User: The target is the archaeal protein UPF0147 protein Ferp_1430, with sequence MNEALKNALDILNKIIHDDSVPRNVRRVASEIKEELSSGENIAVKAATAISTLEELSADPNLPMHVRTMIWNLTSQLERLAVE
The starting binder is a nanobody, with sequence QVQLVESGGGSVQAGGSLRLSCAASGVTSSNLDMGWFRQAPGKQREFVAAISMSDGSTYYADSVKGRFTITRDNAKNTMYLQMDSLKPEDTAVYYCNALVLGSGPQRGTYWGQGTQVTVSS

The two are predicted to dock like this:
Amino acid sequence: MNEALKNALDILNKIIHDDSVPRNVRRVASEIKEELSSGENIAVKAATAISTLEELSADPNLPMHVRTMIWNLTSQLERLAVE
Amino acid sequence: QVQLVESGGGSVQAGGSLRLSCAASGVTSSNLDMGWFRQAPGKQREFVAAISMSDGSTYYADSVKGRFTITRDNAKNTMYLQMDSLKPEDTAVYYCNALVLGSGPQRGTYWGQGTQVTVSS
């Protein structure tokens, strides 16, 4: 498994299972995890995920640790989106 | 234009200390998070620490909790990373980054050029 993909999936799992993360963010994380787990069109799926996550992370009402988790996730997805 | 400038990197023996700085220029909003990522040779970039420039709240990666302290100086739009009890595993290029929050024209993420930290055993 690509190390960036492994790291992205690990962060996604942490988000999904963290009850302090708002439900809408956990749902988006679950959808992204499902898309990336298919193994197909990873670069396109990563680019789409980055767009969604950038909109979520700019919300000043999200808890700081949630914004930071998204920031770290986006950094891994950027590696995957590059072909 | 938003620009991030890192400084303070260098070489130190294990157990020693370094202080990194990152100054943000060109930012017109106080709704700003700043943080540090690092990348060791052959490794993935990893999150280190972040601070909200608006309310001062902080978040740390588990690997650095208790050893690293992130702080801010809002007058200078600058954040600092005090790195104590350094280990050879902390050797990496440290990247300053910023996230401008909200819906303004500067919204989004920004990265600095990186500063090298080398910890010798």
No experimental measurements were used: the structures and the binding effects are all computational predictions. Residues are numbered sequentially along each chain. Round 1 makes two changes to the start, D33W in CDR1 and R107N in CDR3. The binder's D33 touches the target's M64 and W71 and forms a salt bridge with its R67, while the binder's R107 rests against the target's A58. What happens?

Expert: Computed binding goes down sharply, so the start remains the best design so far. The model gives no dependable placement for the variant, so its new contacts can't be read. A likely factor is charge: tryptophan is large but neutral, and cannot replace aspartate's salt bridge to R67. With two changes made together, the blame can't be divided.

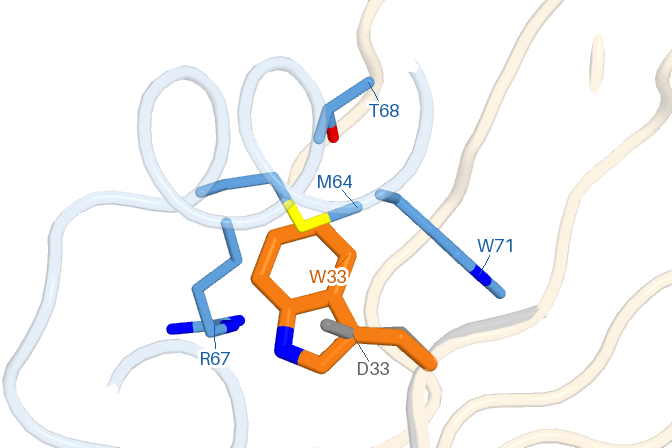
D33W laid onto the earlier design's pose, with the old side chain in gray, the new one in orange and the target's M64, R67, T68 and W71 in blue. Throughout, dashed lines are the polar contacts of just the one model drawn; some don't hold up in repeat predictions, and the text doesn't count them.

User: Round 2 tries G35L+Y59S+A98G on the start. The binder's G35 (CDR1) and A98 (CDR3) each make only slight contact with the target's W71. Y59, in CDR2, lies against the target's H65 and T68. Does this help?

Expert: No, the trio is predicted to impair binding, and none of it is kept. Again the variant has no reliable pose. Serine is much smaller than tyrosine, so Y59S probably gives up contact surface near H65 and T68, but the other two changes could matter as well.

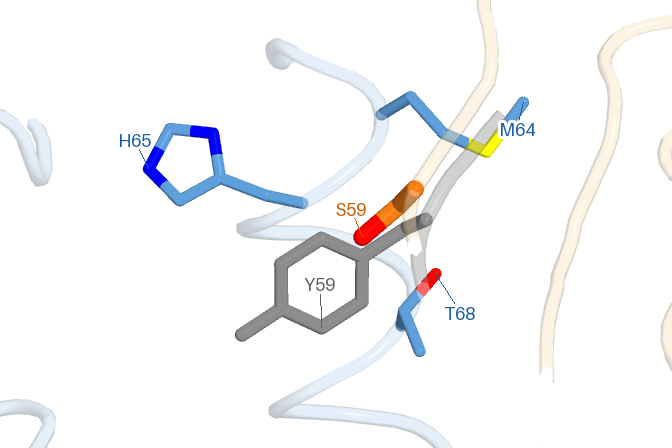
Y59S, shown with the target's M64, H65 and T68.

User: Round 3 is L99S+G102W, both in CDR3. L99 touches the target's S57 and W71, and G102 shares a backbone-to-backbone hydrogen bond with the target's A58. How does the pair fare?

Expert: Predicted affinity is much lower, and the start still leads. No trustworthy contacts are available for the new residues. Serine's short side chain probably covers less of W71 than leucine does, though the bulky tryptophan at 102 may be equally to blame.

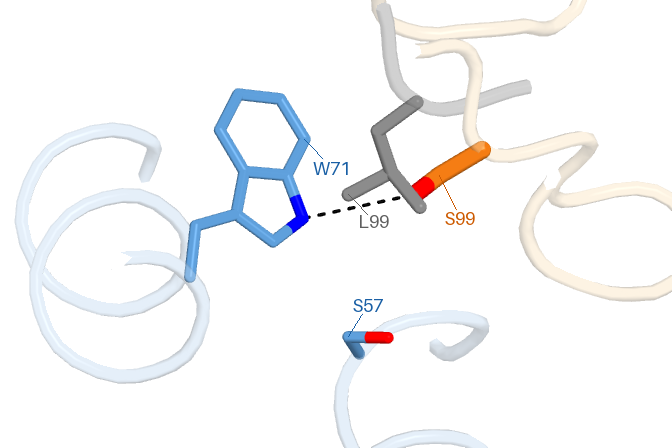
L99S, shown with the target's S57 and W71.

User: Round 4 combines D33G+I51Q+R107Q. D33 and R107 have the contacts described in round 1, and I51, in CDR2, only grazes the target's M64. What is the prediction?

Expert: The combination is predicted to be severely damaging and is dropped. The pose is too uncertain to show what replaced the old contacts. Glycine has no side chain to carry a charge, so the loss of the salt bridge to R67 is a plausible contributor, but not an isolated one.

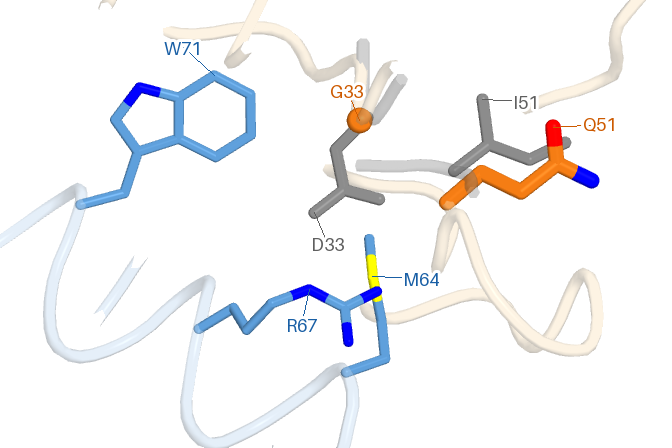
D33G and I51Q laid onto the earlier design's pose, with the target's M64, R67 and W71.

User: Round 5 makes a single change in CDR3, N97G. In the start, N97 sits against the target's W71. What does removing its side chain do?

Expert: The variant is predicted to bind far more tightly, and N97G is carried forward. G97 itself now only skims W71, but the binder's T109 and W111 move into contact with that tryptophan. D33 loses its contacts with M64 and W71. Glycine's small size probably leaves room for other residues around W71, and because this change was made alone, the gain belongs to it.

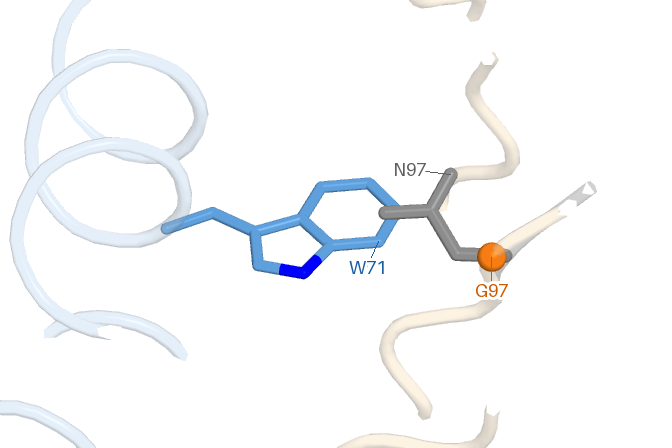
N97G, shown with the target's W71.

User: Round 6 builds on that design with D33G+L101N. D33 now holds only its salt bridge with the target's R67, and L101, in CDR3, covers the target's A58, P60 and R67. Better or worse?

Expert: Much worse by computation, so the N97G design stays in front. The model cannot place this variant with confidence. Losing aspartate's negative charge opposite R67 is a reasonable suspect, yet asparagine is also more polar than leucine beside A58 and P60, and the two effects are not separated.

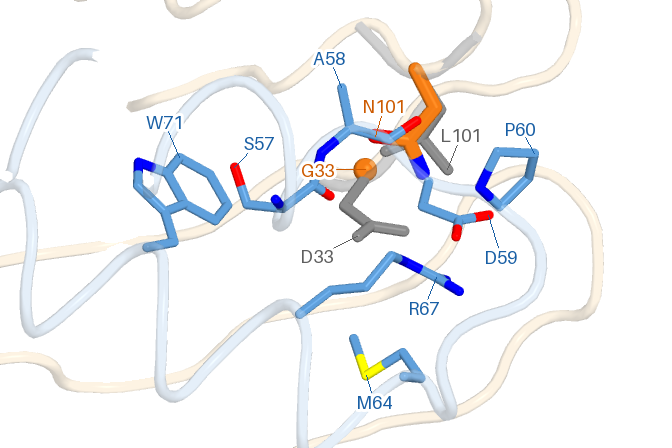
L101N and D33G laid onto the earlier design's pose, with the target's S57, A58, D59, P60, M64, R67 and W71.

User: Round 7 makes three changes, Y59S+L101T+R107S. Y59 lies against the target's H65 and T68, L101 against its A58, P60 and R67, and R107 against its A58. What follows?

Expert: The trio is predicted to bind more weakly and is not kept. S59 reaches only T68, T101 only A58, and S107 has no lasting contact with the target. The unchanged L99 also loses the target's S57. All three new side chains are smaller, which probably explains the thinner coverage, but not which change costs most.

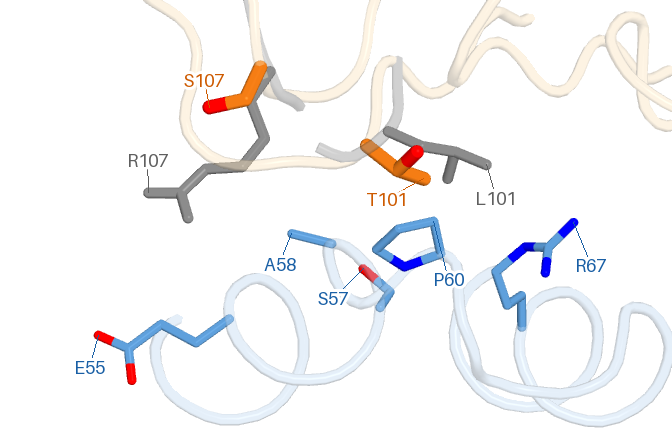
L101T and R107S, shown with the target's E55, S57, A58, P60 and R67.

User: Round 8 is S52D+Q106G. S52, in CDR2, lightly meets the target's M64 and R67, while Q106, in CDR3, has no lasting contact. Does a new negative charge at 52 pay off?

Expert: The pair is predicted to be tolerated, with computed binding about level, so it does not replace the best design so far. D52 does form a salt bridge with R67, and Y59 gains contact with M64. G106 still touches nothing for long. Perhaps a second acid adds little because D33 already pairs with R67.

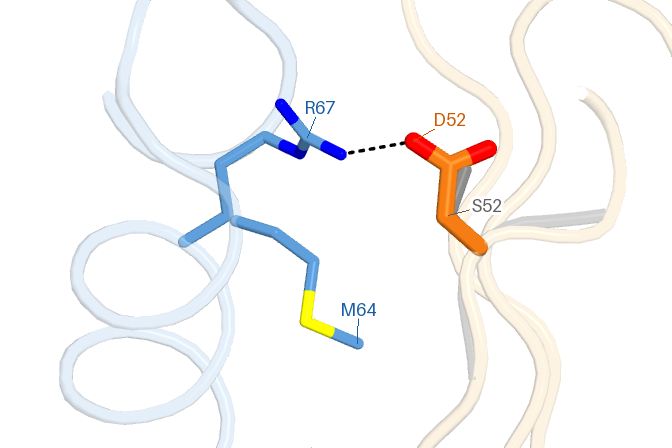
S52D, shown with the target's M64 and R67.

User: Round 9 tries T58V+L99R. T58, in CDR2, makes slight contact with the target's M64, and L99 touches the target's S57 and W71. What does the arginine do there?

Expert: Predicted affinity is higher, and both changes are carried forward. R99 keeps its contact with W71 and adds a hydrogen bond to the target's S57, while V58 has no lasting contact. Elsewhere, N31 reaches P60 and Q44 reaches R79, but T109 lets go of W71. Arginine's long polar side chain can do what leucine's cannot, a likely reason for the gain, though V58 came along with it.

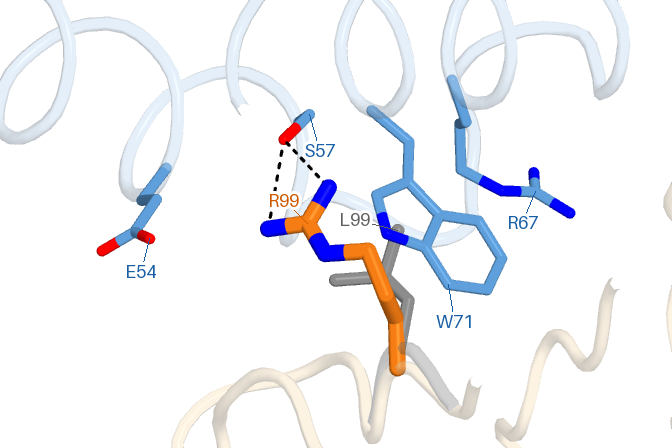
L99R, shown with the target's E54, S57, R67 and W71.

User: Round 10 adds S52Q+A98G+G102L to that design. S52 lightly meets the target's M64 and R67, A98 grazes its W71, and G102 has the backbone hydrogen bond with its A58. Where does this land?

Expert: Far below the best design so far in computed binding, so none of it is kept. Q52 does well on paper, touching M64 and hydrogen bonding to R67, and G98 still grazes W71. L102, however, has no lasting target contact. N31 loses P60, Q44 loses R79 and L101 loses A58. Leucine's bulk may not suit the spot where glycine paired with A58, but the trial doesn't isolate it.

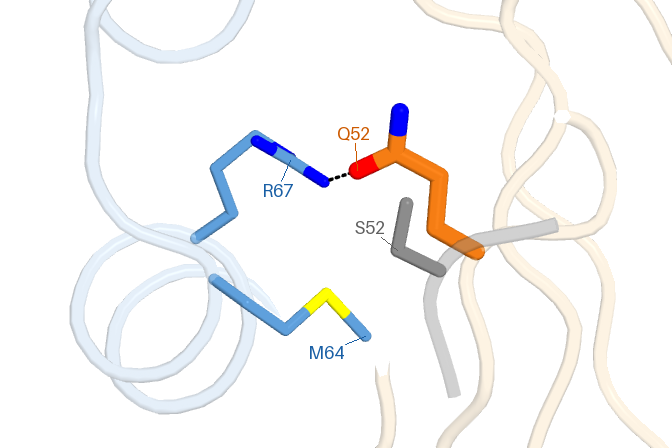
S52Q, shown with the target's M64 and R67.

User: Round 11 is V58T+G97N+V100L. Two of these restore starting residues. V58 and V100 (CDR3) have no lasting contact, and G97 only skims the target's W71. What is the effect?

Expert: The set is predicted to be highly damaging, so V58 and G97 stay. N97 gains contact and a hydrogen bond with W71, and D33 touches W71 too, but W111 loses it. Asparagine may crowd out other residues there, which would agree with round 5, though two other changes were made here.

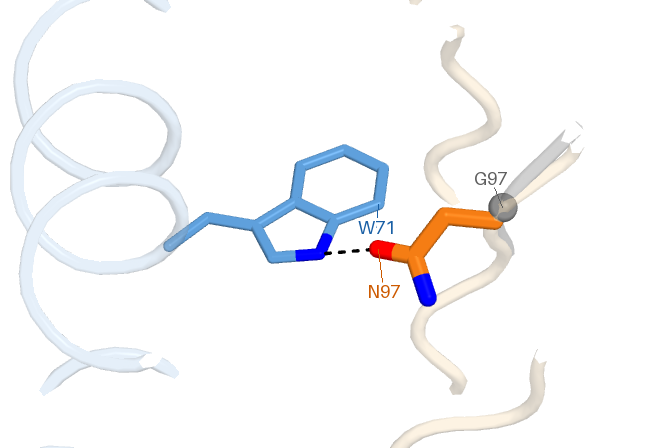
G97N, shown with the target's W71.

User: Round 12 changes S52T+L101Y+T109Y. S52 lightly meets the target's M64 and R67; L101 covers its A58, P60 and R67; T109, in CDR3, grazes its E54 and W71. How do the three do together?

Expert: Together they are predicted to be advantageous, and all three are carried forward. T52 hydrogen bonds to R67. Y101 keeps L101's contacts and adds a hydrogen bond to R67, and Y109 settles against W71. R99 now forms a salt bridge with E54 and a hydrogen bond to its backbone, while Y59 reaches M64. The binder's N31 loses P60, and its S57 loses M64. Tyrosine offers both an aromatic ring and a polar hydroxyl, which probably suits this mixed surface, but the credit is shared.

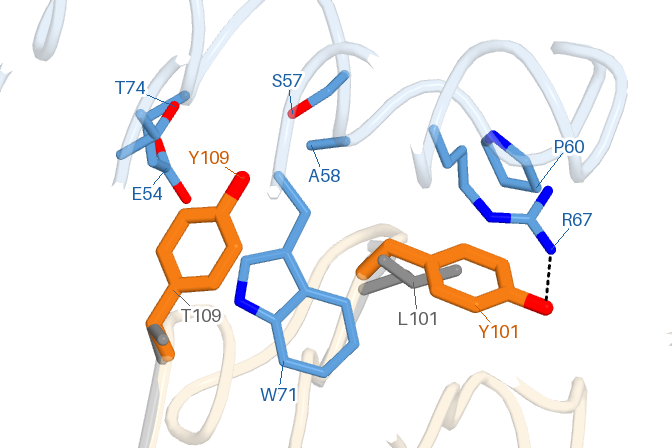
L101Y and T109Y, shown with the target's E54, S57, A58, P60, R67, W71 and T74.

User: Round 13 puts three earlier residues back, V58T+Y101L+Y109T. V58 grazes the target's M64, Y101 touches A58, P60 and R67 with a hydrogen bond to R67, and Y109 lies against W71. Does the design need them?

Expert: At least one of them, it seems: computed binding goes down, and the round 12 design stays. L101 keeps its three neighbors but not the hydrogen bond, T109 only grazes E54 and W71, and T58 touches M64 as lightly as before. R99 and R107 both lose their salt bridges with E54, although N31 regains P60. Leucine has no hydroxyl to bond with R67, one probable part of the loss.

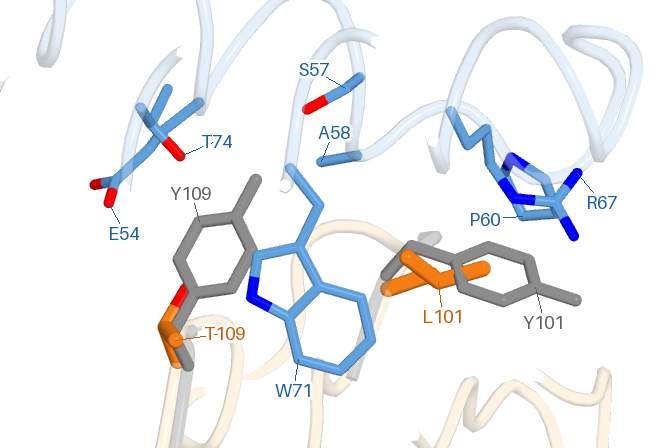
Y101L and Y109T, shown with the target's E54, S57, A58, P60, R67, W71 and T74.

User: Round 14 is a single change, T52L. T52 hydrogen bonds to the target's R67. Can a greasy side chain stand in?

Expert: Apparently not, as this one is predicted to bind much more weakly and is rejected. L52 touches M64 and R67 but makes no hydrogen bond. Y101 also loses its bond to R67, and the salt bridges from R99 and R107 to E54 disappear, while Y109 gains T74. Nonpolar leucine is probably a poor partner for a charged arginine, and here the loss belongs to this change alone.

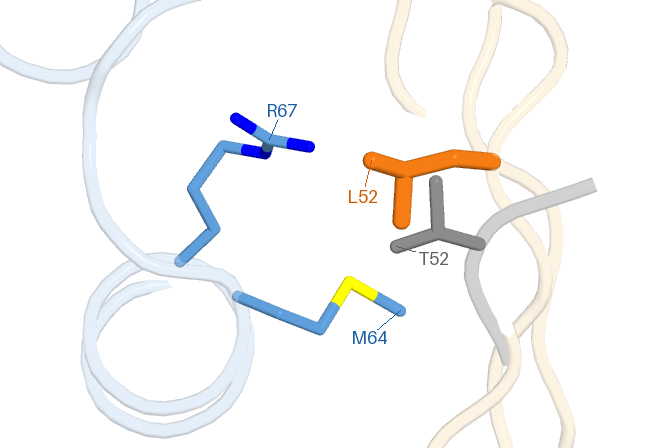
T52L, shown with the target's M64 and R67.

User: Round 15 tests R99M by itself. R99 touches the target's E54 and W71, has a salt bridge with E54 and a hydrogen bond to its backbone, and hydrogen bonds to S57. What if the charge goes?

Expert: The change is predicted to impair binding, so R99 stays. M99 lies against R67 and W71, keeping some contact but none of the polar bonds. R107 loses its salt bridge with E54 as well, and Y109 picks up T74. Methionine is uncharged and cannot pair with E54, the likeliest reason.

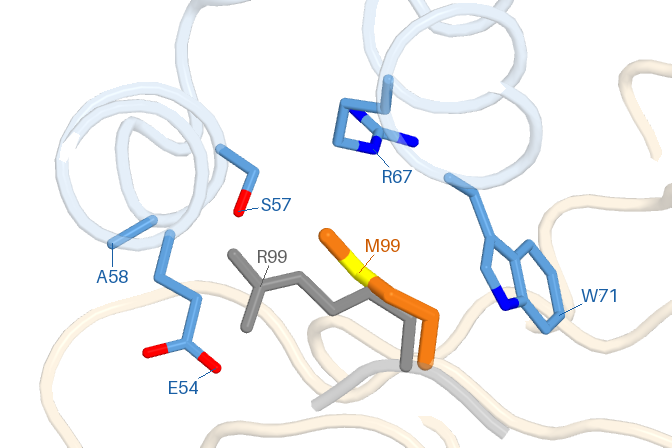
R99M, shown with the target's E54, S57, A58, R67 and W71.

User: Round 16 pairs Y101F+Y109R. Y101 touches the target's A58, P60 and R67 with a hydrogen bond to R67, and Y109 lies against W71. Could another arginine near E54 help?

Expert: Not in this pairing, which has lower predicted affinity and is not adopted. R109 forms salt bridges with the target's E54 and E78 and still touches W71. F101 keeps its neighbors but loses the bond to R67. R99 and R107 lose their salt bridges with E54, while Q44 gains a backbone hydrogen bond to E3. The new positive charge may simply compete for E54.

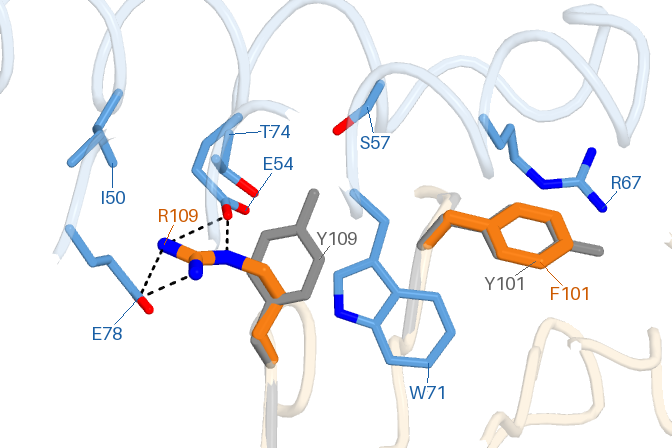
Y109R and Y101F, shown with the target's I50, E54, S57, R67, W71, T74 and E78.

User: Round 17 is S57G+Y101L+Y109F. The binder's S57, in CDR2, grazes the target's M64; Y101 and Y109 have the contacts just described. What comes of it?

Expert: Computed binding drops steeply, and the round 12 design keeps its place. L101 still touches A58, P60 and R67 without the hydrogen bond, F109 touches E54 and W71, and G57 grazes M64. N31 gains P60 and R99 gains A58. Both tyrosine hydroxyls are gone, which may contribute, but the contacts don't fully explain so large a drop.

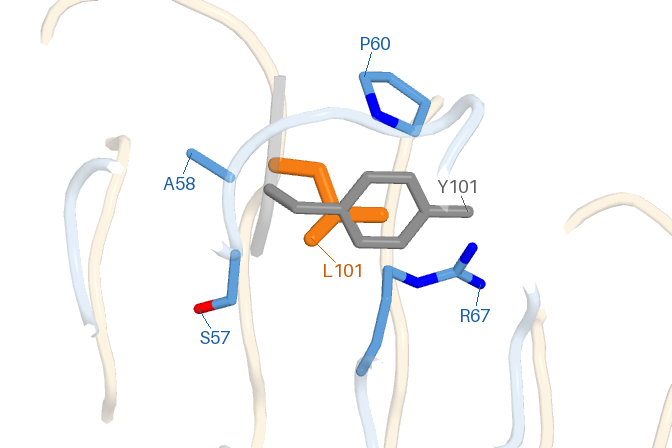
Y101L, shown with the target's S57, A58, P60 and R67.

User: Which design comes out best overall?

Expert: The one from round 12. It carries S52T+T58V+N97G+L99R+L101Y+T109Y and is predicted to bind far more tightly than the start, through a confidently modelled interface. Its sequence is QVQLVESGGGSVQAGGSLRLSCAASGVTSSNLDMGWFRQAPGKQREFVAAITMSDGSVYYADSVKGRFTITRDNAKNTMYLQMDSLKPEDTAVYYCGARVYGSGPQRGYYWGQGTQVTVSS

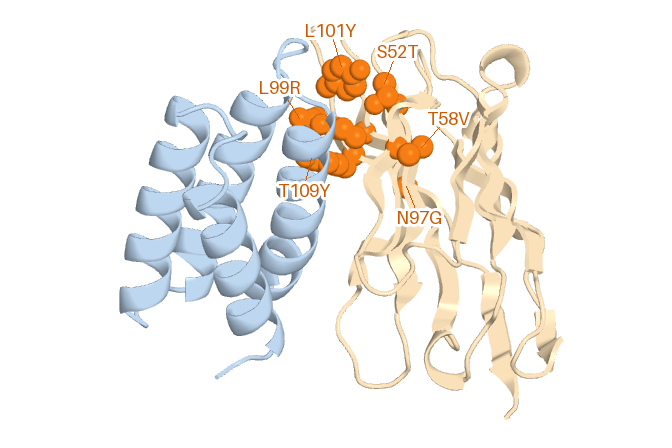
The whole final complex, with the target in pale blue, the binder in pale orange and the side chains that differ from the start as orange spheres.

User: So what does this target want from a binder?

Expert: The predictions favor matching polar and charged partners around an aromatic center, the target's W71. The clearest lessons come from single changes. Position 97 wants glycine, with little bulk beside W71. Position 99 favors arginine over methionine, since it can pair with E54 and bond to S57. Position 52 favors threonine, a small polar residue facing R67, over leucine; a polar contact alone is no guarantee, as aspartate brought no clear gain and glutamine sat in a losing set.

Other lessons are less certain because changes came together. Keep a negative charge at 33 for R67: tryptophan and glycine there both appeared only in sharply worse designs. Tyrosine looks best at 101, touching A58 and P60 while bonding to R67, and at 109, against W71. Keep tyrosine at 59, glycine at 102 for its backbone bond to A58, and arginine at 107, near A58 and E54. Valine at 58 remains unresolved.

The framework residues F37, Q44, R45, F47 and W111 also line the modelled interface, but were never changed. What to avoid is bulk at 97 and probably 102, a greasy residue at 52, loss of charge at 33 or 99, and perhaps an extra arginine at 109 competing for E54.